Swap by swap through a minibinder for a bacterial transcriptional regulator

The target is a winged helix-turn-helix transcriptional regulator from Mucilaginibacter.

Target sequence: MAQKKTEEFSYPDQFISDVSIALSHPGRISIIRIIARKPGITTGELVEFLPFAQSTVSHHLKELIKTELISVSIDGKRSLYTLNENMWSRFARHYGRLVEELGIPDSHEAEPEQH

Starting binder sequence: HHDRRRIEEAIAELERIIDQVEALDAQPPDGEDAARRQRRRRAELAVAFLNTFDELDKEAKRQGVNLDPVVDALRSRALNINFSQ

Modelled complex:
Amino acid sequence: MAQKKTEEFSYPDQFISDVSIALSHPGRISIIRIIARKPGITTGELVEFLPFAQSTVSHHLKELIKTELISVSIDGKRSLYTLNENMWSRFARHYGRLVEELGIPDSHEAEPEQH
Amino acid sequence: HHDRRRIEEAIAELERIIDQVEALDAQPPDGEDAARRQRRRRAELAVAFLNTFDELDKEAKRQGVNLDPVVDALRSRALNINFSQ
Repeated sequence: MAQKKTEEFSYPDQFISDVSIALSHPGRISIIRIIARKPGITTGELVEFLPFAQSTVSHHLKELIKTELISVSIDGKRSLYTLNENMWSRFARHYGRLVEELGIPDSHEAEPEQH
Repeated sequence: HHDRRRIEEAIAELERIIDQVEALDAQPPDGEDAARRQRRRRAELAVAFLNTFDELDKEAKRQGVNLDPVVDALRSRALNINFSQ
């Protein structure tokens, strides 16, 4: 039961939430990585890289289209997929701002820069 | 019996979806909130199109019907419709 953005939550928070739901399955992350490497890939070609049946791949693609993270273009009976770069840039900006606002110290895993 | 009716209904639905996309494109959004709502609605129509085409393709394969004429007719309307801007 999503609430209207303007009444309950700010757009950045609602947007981060919507994208996070789309990314909540590792199979969809794998699909995004493949589309990034092969813009214009078809569903049939994509299935060859994944351990899923075509119906499962198609379902994941529709979830990603619904959240606008990927775009689809129809070419006859083929569907061609690309990243929606503007949405990804928007997510990176809003999510990066959220992380920055958390005030988390940088990395304790990384050594200080040494020369 | 009425096997062809399911195919004809799916084709009609695809045409209605294309009509809705064209209607969205005829009314450019005024402001960022309107643009966001329009992109979301276009994305929903893209998913509906893919779902309907999947059902059409499944039913055509079951009946042995060649969809090339349907695809060609849709291409003359929809080939260059990008469901995302």

All structures and outcomes here are inferred from computer predictions of the complex, not measured.

The first mutant of the binder, A43L+F49L+D68E+R75K, ranks far worse than the starting sequence, and the model cannot place it reliably. In the original binder, F49 rests against target I74, D68 forms a salt bridge with target K77, and A43 and R75 make only glancing contact. Both charges are preserved, so altered size or shape is the likelier problem.

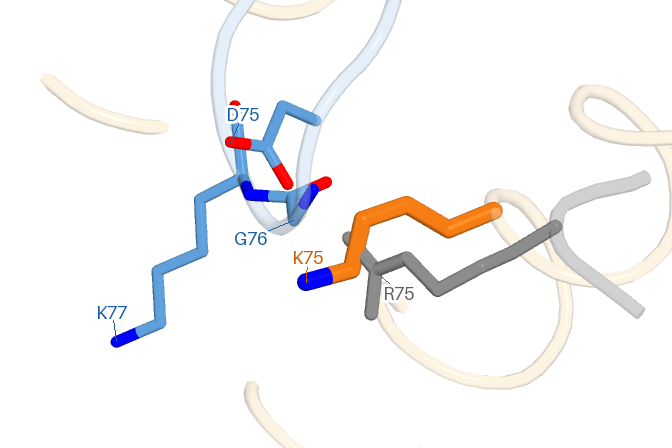
Binder swap R75K near target D75, G76 and K77, with the old side chain gray, the new one orange and target residues blue. In every panel, a dashed line is a polar contact in that particular model; only those that persist from model to model count as bonds in the text.

With E32W+N51Y+N82L+S84Q, computed binding goes down sharply, again leaving the placement uncertain. Binder N51 had hydrogen-bonded to target K62, and binder S84, in the terminal loop, lay against target S71. Larger side chains may fit poorly at these spots.

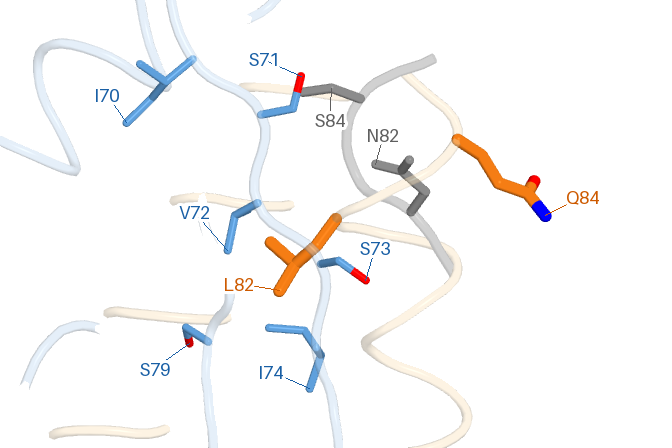
S84Q and N82L laid onto the starting pose, beside target I70 to I74.

R36Y+D54E+R75L is predicted to be harmless but no improvement, and is not kept. On the binder's second helix, Y36 extends the arginine's contact with target Y11 to Q14 and F15, and hydrogen-bonds to target D18. Binder E54 keeps a salt bridge to target K62 and reaches S58, while binder L75 meets target I74. However, the binder shifts and loses packing at its V47, L50 and V71, which may cancel the gains.

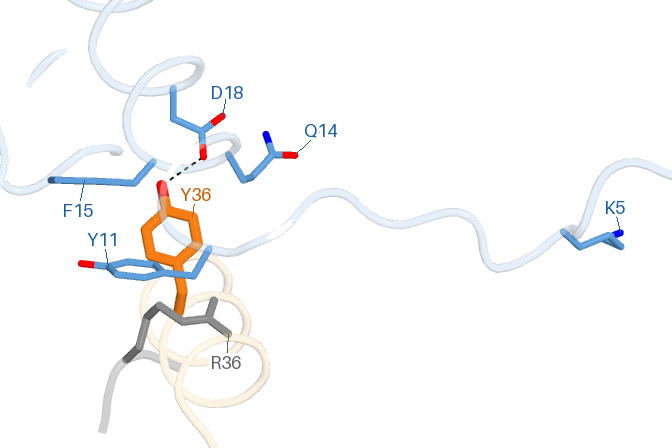
R36Y among target Y11, Q14, F15 and D18.

E32S+V47S+F49M is computed to be strongly unfavorable, with no dependable bound structure. Binder V47 normally nestles against target K62, I65 and K66. Lysine's long carbon chain can make a nonpolar surface alongside isoleucine, which a small polar serine would probably cover poorly, although the other swaps may contribute.

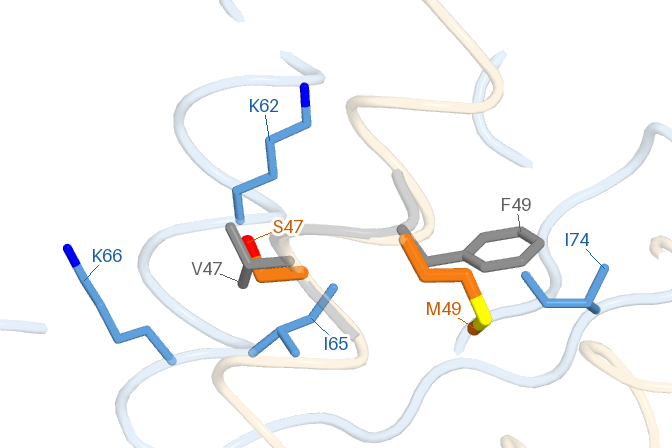
V47S and F49M laid onto the starting pose, with target K62, I65, K66 and I74.

A43E+A46I+F49Y+L79Y ranks far worse, and its position on the target is unresolved. Binder A43 had lightly brushed target I65, K66 and E68. A glutamate there could crowd them and repel target E68, but all four swaps add bulk and none is tested alone.

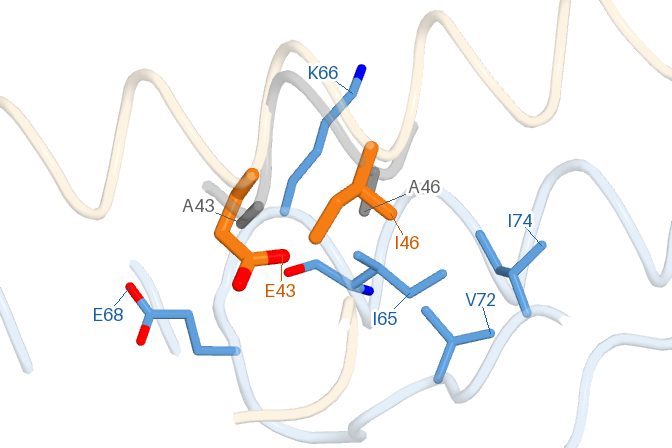
A43E and A46I near target I65, K66, E68 and V72.

E32V+R40L+A43F is predicted to be very harmful. No trustworthy complex emerges, so the old contacts are the only guide. Leucine cannot reproduce the salt bridge from binder R40 to target D18, and phenylalanine may be too large for the space around binder A43.

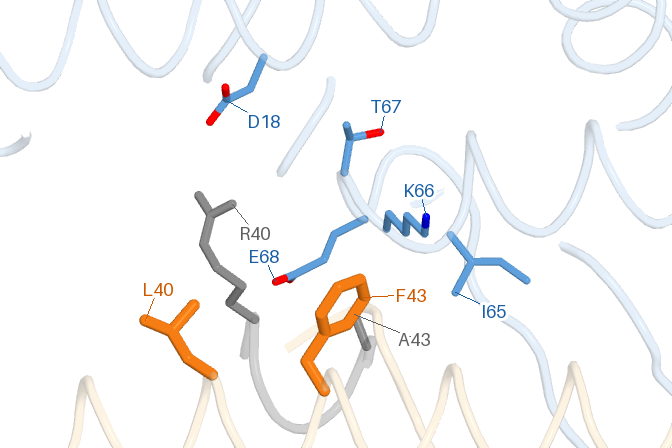
A43F and R40L with target D18 and I65 to E68.

Computed binding falls steeply for R39K+F49A+V71N, which the model cannot dock with confidence. Lysine could in principle keep the salt bridge from binder R39 to target E68. The other swaps remove nonpolar surface that lay against target I74, G76 and K77, a possible source of the loss.

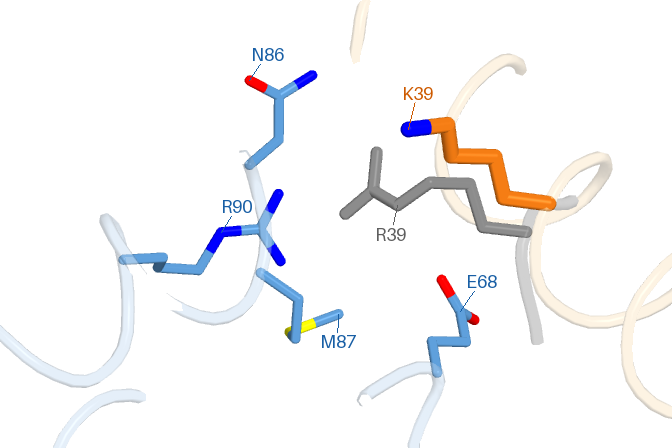
R39K beside target E68, M87 and R90.

R36Y+R40K+A46V+N80D ranks better and becomes the parent sequence, the one on which further mutants are built. Binder Y36 again lies across target Y11, Q14 and F15 and hydrogen-bonds to D18, while binder K40 retains the salt bridge to that aspartate. Binder V46 sits more fully against target I65 than alanine did, and binder D80 makes no lasting contact. Binder E32 and D33 now engage target Y11, although binder F83 lets go of target V72 and I74. Since R36Y also appeared in a neutral mutant, the benefit may depend on the combination.

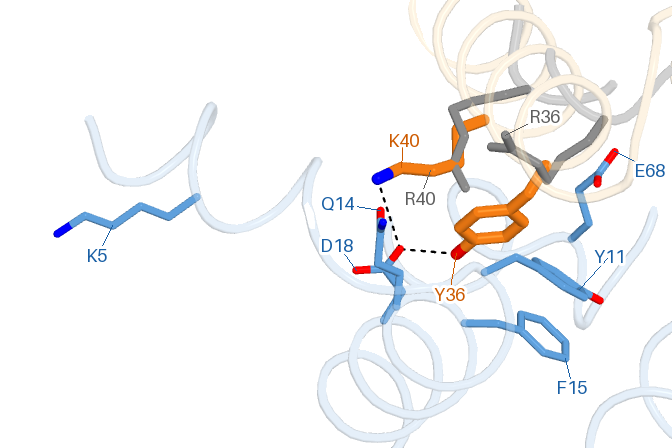
R36Y and R40K with target Y11, Q14, F15 and D18.

Against this new parent sequence, Y36M+A43L+L50V+V71T is computed to be highly unfavorable and has no reliable placement. It gives up the tyrosine's ring and hydroxyl and alters side chains touching target K66, V72 and G76. Every mutant so far that enlarges binder A43 has fared badly, suggesting limited room there.

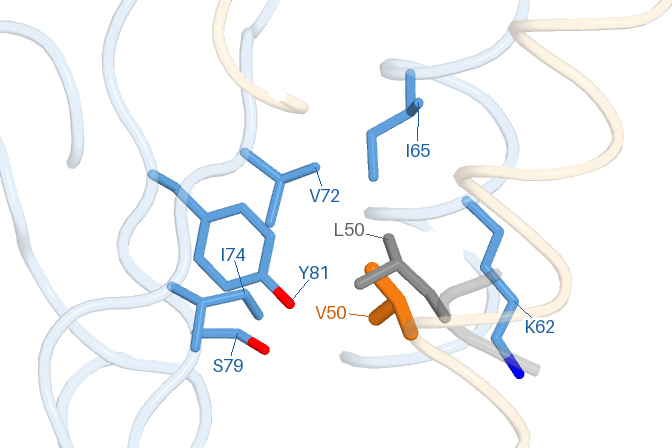
L50V near target K62, I65, V72 and Y81.

N51D+D72A+A78L+L79K is predicted to be helpful, and all four swaps join the parent sequence. Binder D51 stays against target K62 and turns a hydrogen bond into a salt bridge, adding a complementary charge with almost no change in size. The other swaps, on the third helix, have little or no target contact, so N51D is the most visible explanation, though it is not isolated.

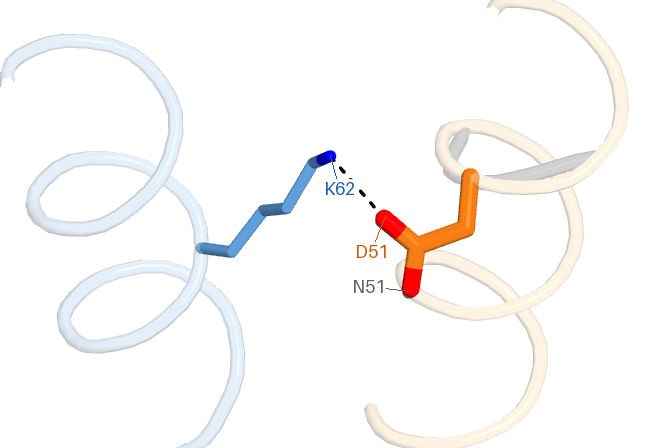
N51D beside target K62.

E32L+V47D+D51E+D68P sends computed binding far down, and the bound arrangement becomes uncertain. V47D places a charge where the binder's valine covered target I65 and K62, and burying a carboxylate is costly. This echoes the mutant containing V47S, though proline might also disturb the binder's third helix.

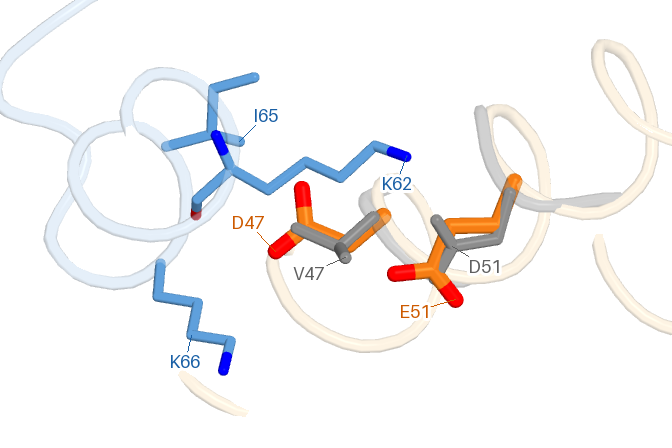
V47D and D51E laid onto the parent's pose, facing target K62, I65 and K66.

D33R+Y36I+R39A+L50M ranks worse. Binder R33 loses the hydrogen bond to the backbone of target Y11, and binder I36 keeps only Y11 of the tyrosine's partners. The salt bridges from binder positions 39 and 40 to target E68 and D18 also disappear. New contacts, including binder M50 against target K62, I65 and Y81, apparently do not compensate.

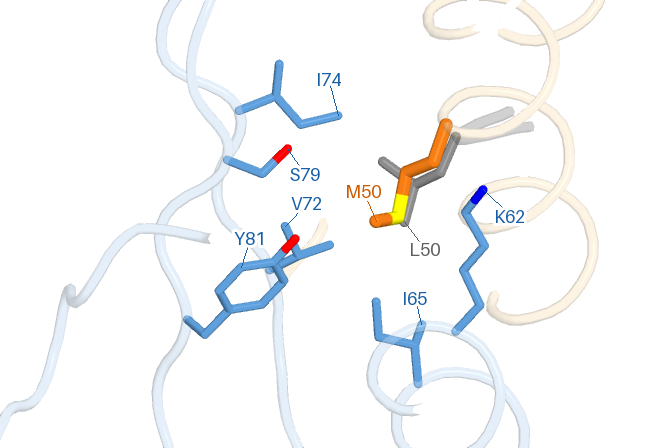
L50M among target K62, I65, V72 and Y81.

For R39K+D51A+D68Y+L78F, the computed effect is strongly unfavorable. Binder K39 still pairs with target E68, binder F78 gains contact with target I74, and binder Y68 finds no steady partner. The damage more plausibly comes from binder A51 losing the salt bridge to target K62 and binder V46 slipping off target I65.

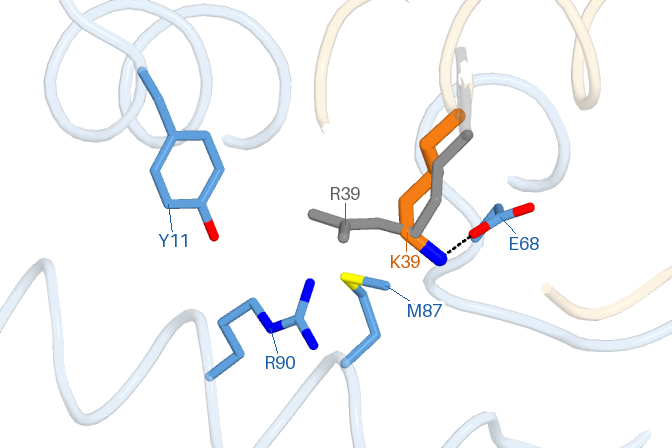
R39K with target Y11, E68, M87 and R90.

A35R+Y36R+A43G+D51E is predicted to be very harmful. The new contacts look reasonable: binder R36 pairs with target D18, and binder E51 with target K62. Yet binder G43 only grazes target K66, binder R39 and D54 lose their salt bridges, and binder D33 loses its hydrogen bond. Glycine may also loosen the helix, so an attractive new charge pair has to be weighed against losses elsewhere.

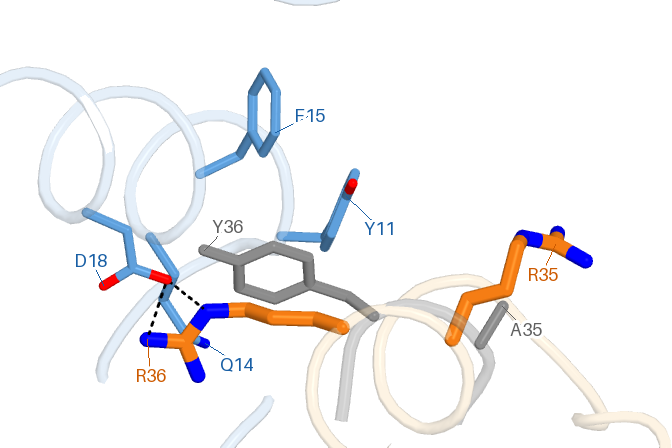
Y36R and A35R near target Y11, Q14, F15 and D18.

Y36R+V46D+V71I+A72E ranks far worse. This time binder R36 touches only target Y11, binder E32 and D33 lose hold of that residue, and binder K40 parts from target D18. Binder D46 trades target I65 for V72, putting a charge against a nonpolar side chain, which is probably costly. Binder I71 keeps the valine's contacts.

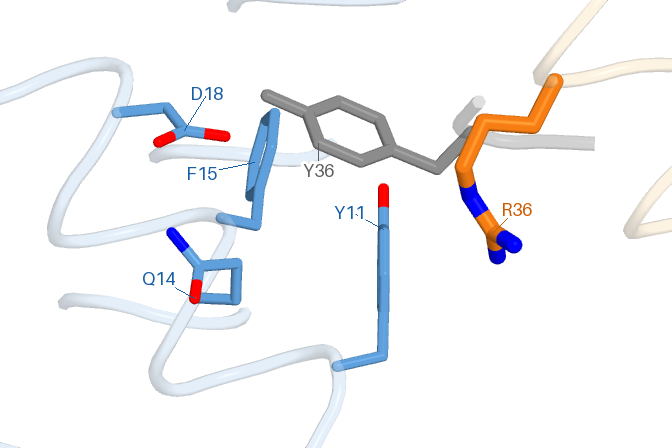
Y36R facing target Y11, Q14, F15 and D18.

With L45R+F49Y+D54E, computed binding goes up, and the swaps are kept. One carbon longer than aspartate, binder E54 holds the salt bridge to target K62 and adds a hydrogen bond to target S58. Binder positions 45 and 49 have no steady target contact before or after, so contacts cannot explain any part they play. D54E also occurred in the neutral mutant and cannot take sole credit.

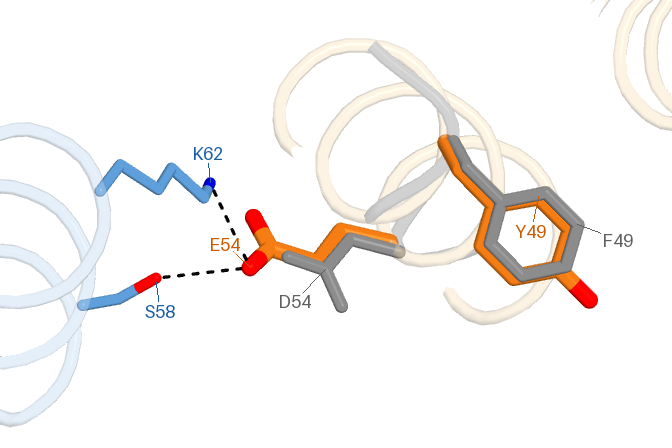
D54E and F49Y with target S58 and K62.

This last mutant is the best design overall, ranking far better than the start, with a confidently predicted interface. It carries R36Y+R40K+L45R+A46V+F49Y+N51D+D54E+D72A+A78L+L79K+N80D.

Final binder sequence: HHDRRRIEEAIAELERIIDQVEALDAQPPDGEDAAYRQRKRRAERVVAYLDTFEELDKEAKRQGVNLDPVVAALRSRLKDINFSQ

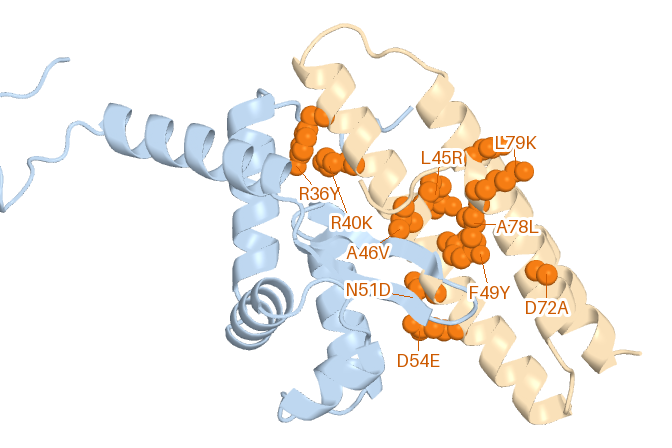
The whole final complex, with the target pale blue, the binder pale orange and side chains that differ from the start as orange spheres.

The predictions favor an interface carried mainly by the binder's second helix, though grouped swaps make each preference an inference. At one end, they favor tyrosine at binder position 36 against target Y11, Q14, F15 and D18, supported by binder D33 at the backbone of target Y11. Positive side chains at binder positions 39 and 40 pair with target E68 and D18. In the middle, they favor a small alanine at binder position 43 and nonpolar valines at 46 and 47 over target I65. Farther along, acidic binder D51 and E54 suit target K62. Binder V71, R75, L78, F83 and S84 add contacts along target S71 to G76.

The changes to avoid, by these predictions, are bulk or glycine at binder position 43, polar or charged side chains at 46 and 47, replacement of the tyrosine at 36, and loss of the salt bridges to target D18, K62 and E68.